# A nanobody against an NPR central domain protein

Exposed backbone needs hydrogen-bond partners when it is buried, while nonpolar side chains favor close contact away from water. This site on the regulatory protein NPR central domain-containing protein of Aegilops tauschii subsp. strangulata presents both, with charged residues nearby. All structures and binding effects here are computed, not measured.

Target sequence: LAPCHTCELCKQLAGMVEKASIEDVMKVLMASRKQDLHQLWNTCSHLVAKSGLPPEVLAKHLPLDVVAKIDDLRLKSSMSRRS

Starting nanobody (VHH): QVQLQESGGGSVQPGGSLTLSCAASGYSIRRLALGWFRQAPGKENEGVAAIGAGGGEATYADSVKGRFTISRDNAKDTVYLRMNSLKPEDTAIYYCASGVKASLRPSDYDYWGQGTQVTVSS

A model of the two together, with the target as the first chain:
């Protein structure tokens, strides 16, 4: 529960979410925001961005400012691939 | 676009078996929850079975427990409903759905198939 940039628990959670359901990824995403856990935030936000879920679906489960950040990640990824 | 398409419906005698399939296209279902729903004439849409993405256990309506099995094949982006010991009251249009959370409530799902008819005639 304590914030940790490099703690073993944070690293284990990051590894676990790589195989998790999108529901669990979203839960960890929101917890990582609340606890200011940057590594988990980055991992989970990229996983949500890769999910292909459109913004209107994401908005049913995530705050709109988080949805906006996910959309921004998708735009940056698209530009990197010569969208 | 995300699309779900059911197949495998048909007519069967009471006590018979059918397996429904639902193929997803336009996206991967591996992180998504999947469900089967049915609607009989004059009835509300009801949840039949749901399955979570990551090893979660399947959930079933009481009326189908022990007779129906939901399963998924993420490599084929397909969900199945194996229906055994069919009864006339199982007659309905069956729909597959995908969403974030496994649930027997239709409102928790975001993508829906077109439906396939199952008829169990006595």

Numbering runs sequentially along each chain rather than by an antibody scheme. Every substitution is made in the binder, on the best design so far.

## R31F

R31F is likely a large setback. In CDR1, R31 hydrogen-bonds to the backbone of target V17, E18 and A20 and lies against S21, I22 and L47. The mutant cannot be placed reliably, plausibly because a phenyl ring offers that backbone no hydrogen-bond donor.

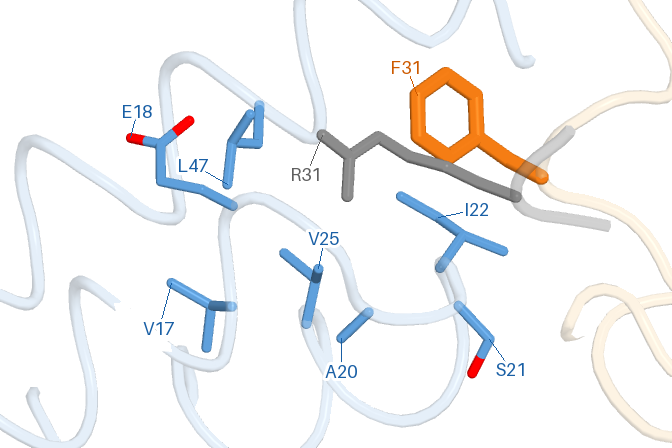
R31F near target V17, E18, A20 and I22, with the old side chain gray, the new one orange and target residues blue. Dashes in these pictures mark polar contacts in a single prediction; some don't hold up in repeat predictions, and the text doesn't count them.

## R31L/A53L/Y111R

For R31L/A53L/Y111R, predicted binding is weakened relative to the start. The mutant removes the donors of R31, enlarges CDR2 residue A53 beside target S21, and adds charge where CDR3 residue Y111 grazes target L53, P54 and V57. No dependable pose emerges, and the effects cannot be separated.

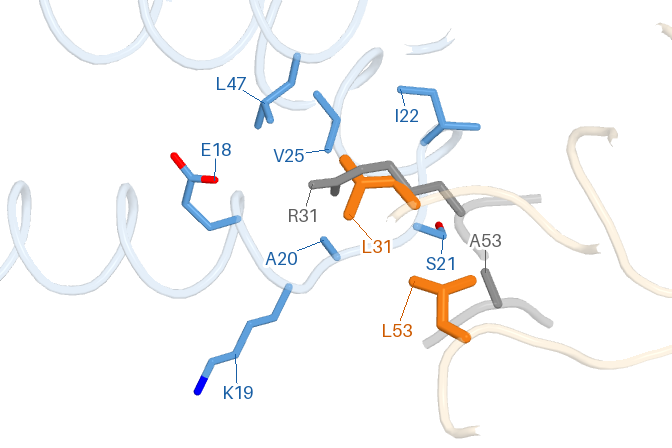
R31L and A53L beside target A20, S21 and I22.

## R31H/L32G/V100G

The R31H/L32G/V100G mutant is predicted to bind far less tightly than the start. Besides changing position 31, it strips away the L32 and V100 side chains, both of which touch target I22. Its placement is uncertain, and no single substitution can take the blame.

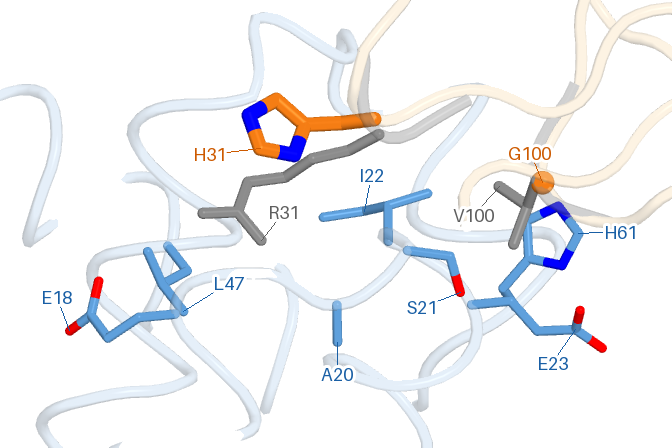
R31H and V100G overlaid on the earlier pose, near target I22, E23 and H61.

## R31H

R31H alone is likely an improvement and is carried forward. Histidine keeps the hydrogen bond to the backbone of target A20 and the main-chain bond with I22, while nestling among E18, I22, V25 and L47. Binder Y27 gains contact with target G52 and binder S28 pairs backbones with target K50, though V100 leaves target M26 and H61. A shorter donor may let CDR1 settle better, and the previous loss now points toward the glycines.

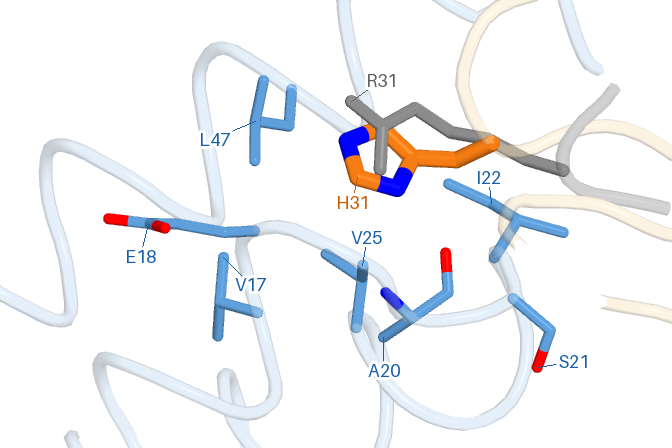
R31H among target E18, A20, I22, V25 and L47.

## Y27F

With Y27F, predicted binding is essentially unchanged, so tyrosine stays. The ring remains against target S51 but loses G52, suggesting that the hydroxyl contributes little.

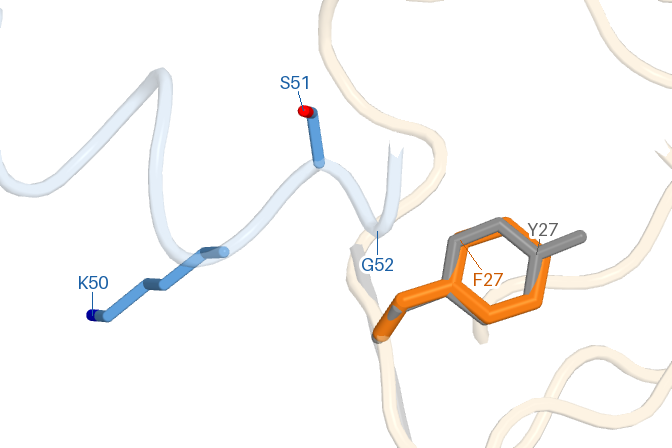
Y27F beside target K50, S51 and G52.

## K101I

The K101I mutant is expected to bind about as tightly as the R31H design and is not kept. Either side chain only brushes target E23, so the opposite charges of lysine and glutamate probably do little here.

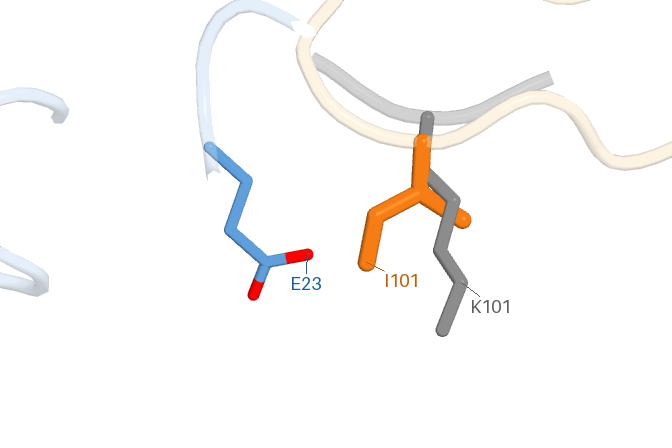
K101I beside target E23.

## Y111P

Y111P is likely a major setback. In the best design so far, Y111 hydrogen-bonds to the backbone of target G52 and rests against G52 and P54. Proline hardly reaches G52, and the pose shifts: binder Y27 and H31 find new hydrogen bonds, but S28 loses its pairing with target K50. Proline's constrained backbone may disturb CDR3.

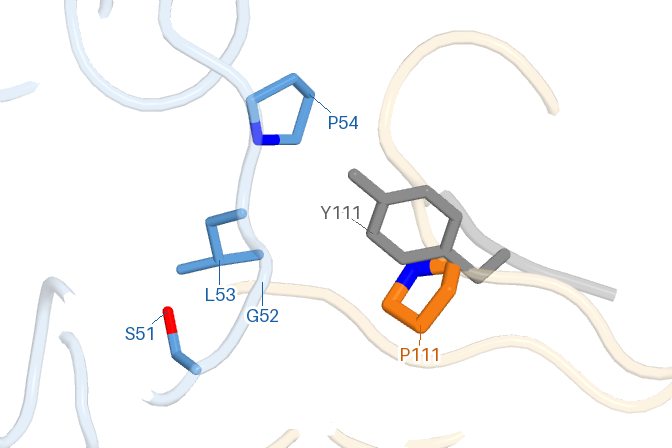
Y111P near target G52, L53 and P54.

## Y111W

For Y111W, the prediction is greatly weakened binding. Tryptophan retains the hydrogen bond to target G52 and the contact with P54, giving up only close packing against G52. Its bulk may fit poorly, but the contacts do not explain so large a loss.

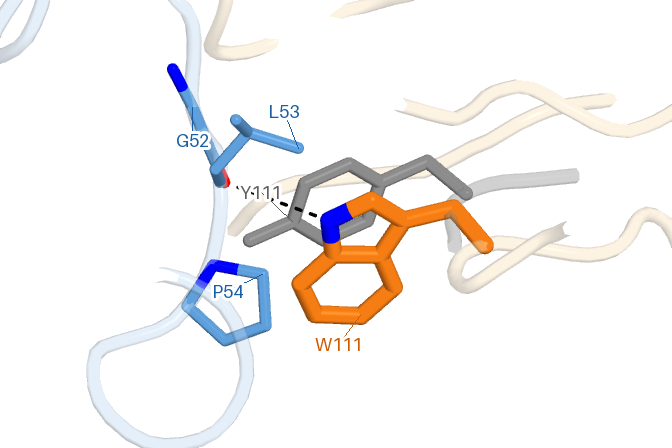
Y111W beside target G52, L53 and P54.

## Y27W/R30K/Y111V

The Y27W/R30K/Y111V mutant is computed to bind far less tightly than the R31H design. K30 trades arginine's hydrogen bond to the backbone of target E18 for a salt bridge with that residue. W27 loses target G52, V111 cannot hydrogen-bond to it, and S28 no longer rests against target K50. A looser hold on this stretch may outweigh the new charge pair.

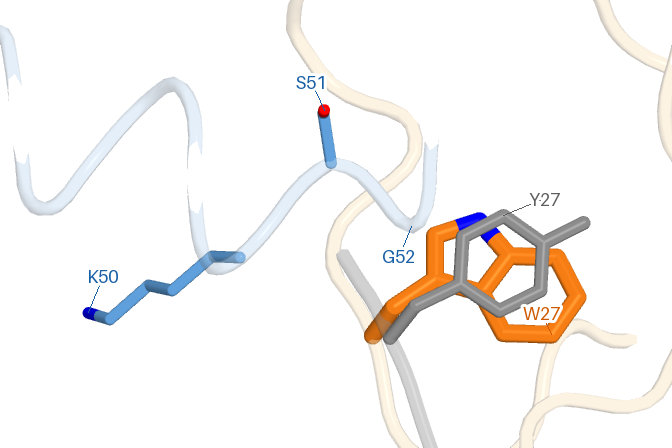
Y27W beside target K50, S51 and G52.

## V100G

V100G is likely a severe setback. The CDR3 valine sits against target I22, E23 and L53, and without it no reliable pose is found. Glycine probably leaves a nonpolar gap and may also loosen the loop.

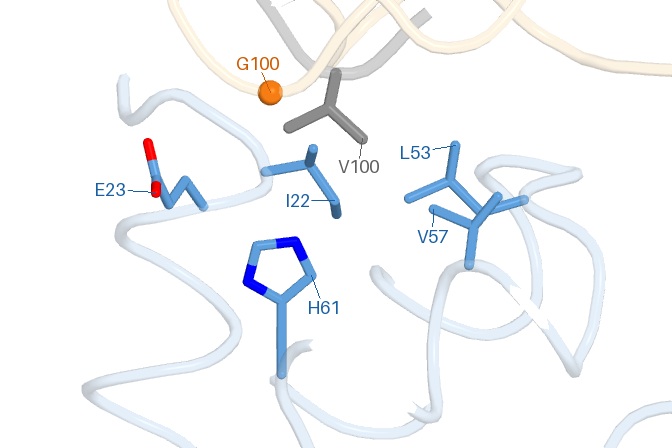
V100G near target I22, E23 and L53.

## H31M

With H31M, modelled binding is sharply weakened. Methionine touches target I22, L47 and S51 and keeps the main-chain bond with I22, but loses the hydrogen bond to A20. Binder Y27 also parts from target G52, and S28 from target K50. Nonpolar contact seems a poor replacement for a donor here.

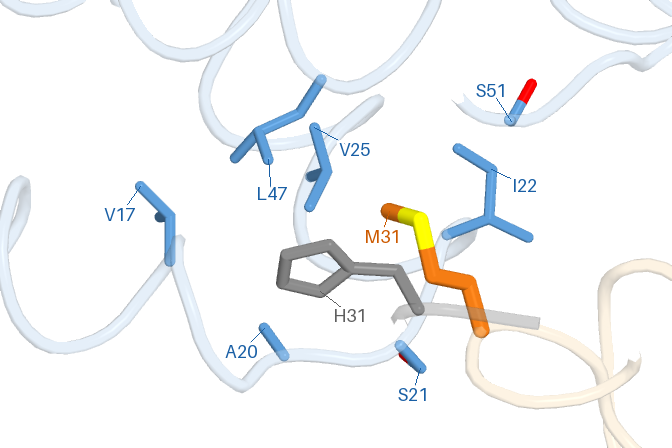
H31M among target A20, I22, L47 and S51.

## L32T

The L32T mutant is predicted to bind much less tightly than the best design so far. Leucine spans target I22, S51 and L53, bridging two segments of the site. Threonine, which yields no trustworthy pose, is probably too short and polar for that role.

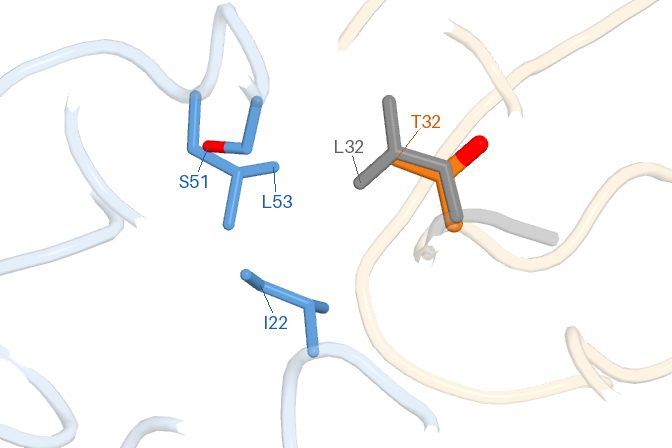
L32T beside target I22, S51 and L53.

## A53L

A53L alone is likely a large setback. Alanine skims target K19, A20 and S21, and the mutant has no well-defined placement. There may be room for a methyl group but not for leucine.

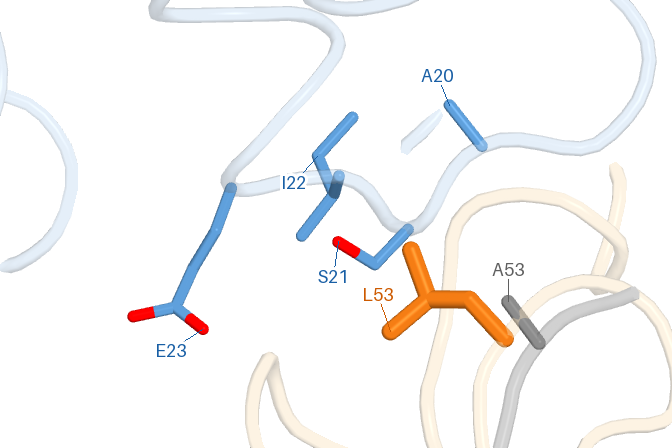
A53L overlaid on the earlier pose, near target A20, S21 and I22.

## H31N

For H31N, predicted binding improves, and the substitution is carried forward. Asparagine hydrogen-bonds to the backbone of target V17, E18 and A20, as arginine does, while touching I22 and V25. Binder R30 switches from a hydrogen bond with the backbone of target E18 to a salt bridge with its side chain. The small amide plausibly caps the carbonyls at this helix end without arginine's length and flexibility.

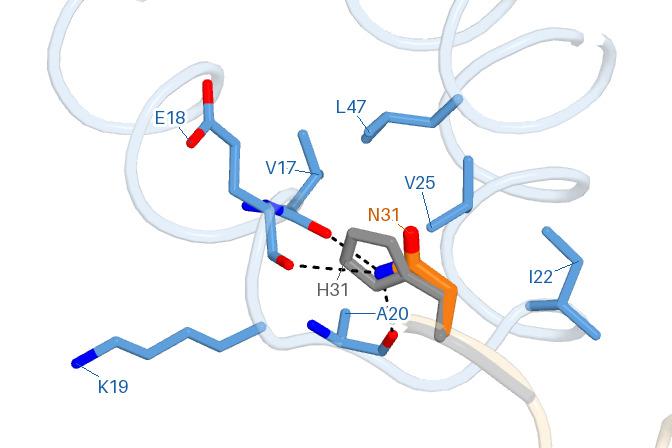
H31N among target V17, E18, A20, I22 and V25.

## Y27F/A102S/Y111N

The Y27F/A102S/Y111N mutant is expected to bind more tightly than the H31N design, and all three substitutions are kept. F27 preserves contact with target S51 and G52, while neither residue at binder position 102 touches the target steadily. N111 merely grazes target G52, giving up tyrosine's hydrogen bond and packing. These contacts do not explain the gain, and no substitution can be credited alone.

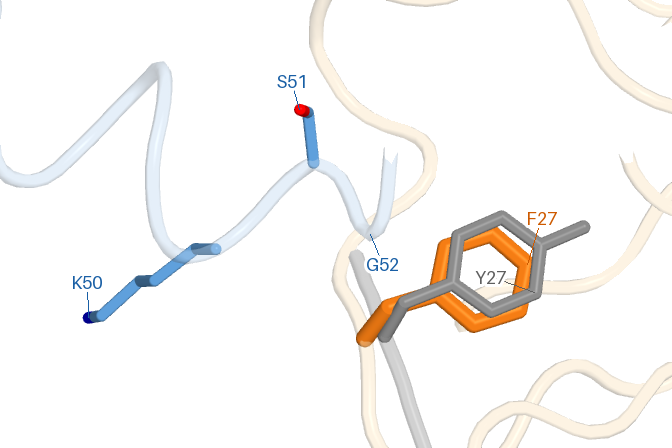
Y27F near target K50, S51 and G52.

## F27W

F27W is likely a setback. Tryptophan keeps contact with target S51 and G52 and adds K50, so lost contact is not the explanation. The larger ring may sit less comfortably against this turn than phenylalanine or tyrosine.

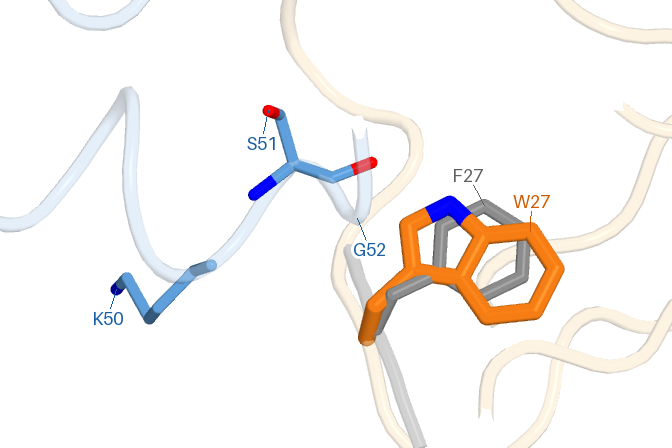
F27W beside target K50, S51 and G52.

## N31Y

With N31Y, computed binding falls far below that of the best design so far. Tyrosine touches target V17, A20, I22, V25 and L47 and keeps the main-chain bond with I22, but the side-chain hydrogen bonds disappear. Binder R30 also loses packing against target E18. The hydroxyl probably lies too far out on a rigid ring to replace the amide.

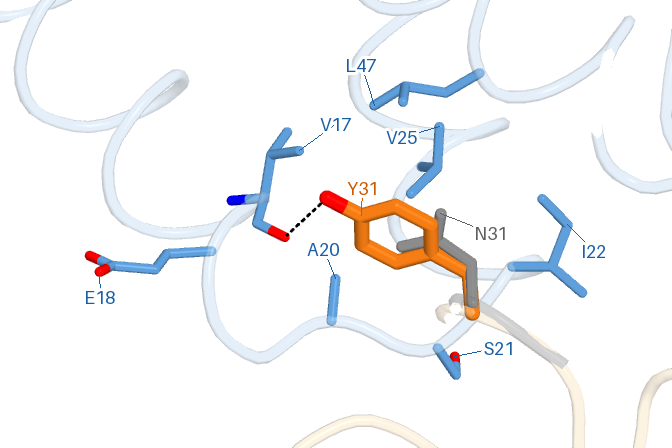
N31Y among target V17, A20, I22, V25 and L47.

## Y27F/R31N/A102S/Y111N and what the target favors

The best design overall carries Y27F/R31N/A102S/Y111N. Its interface is modelled with confidence, and it is predicted to bind far better than the start.

Final sequence: QVQLQESGGGSVQPGGSLTLSCAASGFSIRNLALGWFRQAPGKENEGVAAIGAGGGEATYADSVKGRFTISRDNAKDTVYLRMNSLKPEDTAIYYCASGVKSSLRPSDYDNWGQGTQVTVSS

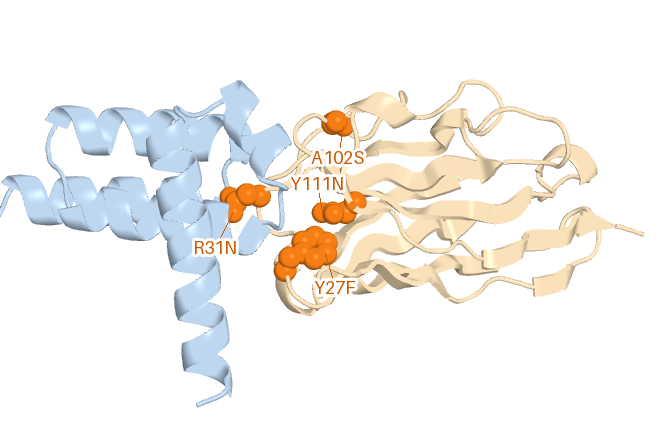
The final complex, with the target pale blue, the binder pale orange and side chains that differ from the start as orange spheres.

The predictions favor a compact hydrogen-bond donor at binder position 31, facing the backbone of target V17, E18 and A20. Asparagine does best, followed by histidine and then arginine, while phenylalanine, methionine and tyrosine fare badly. They also favor aliphatic side chains at binder L32 and V100 to cover target I22 and L53, and a small residue at binder position 53. Threonine at 32, glycine at 100 and leucine at 53 are best avoided.

Around this core, the modelled interface pairs the backbones of binder S28 and G54 with target K50 and K19, respectively, and binder R30 forms a salt bridge with target E18. Binder position 27 suits phenylalanine or tyrosine better than tryptophan, and 101 accepts lysine or isoleucine. At 111, the predictions disfavor proline and tryptophan, and the evidence for asparagine comes only in combination with F27 and S102.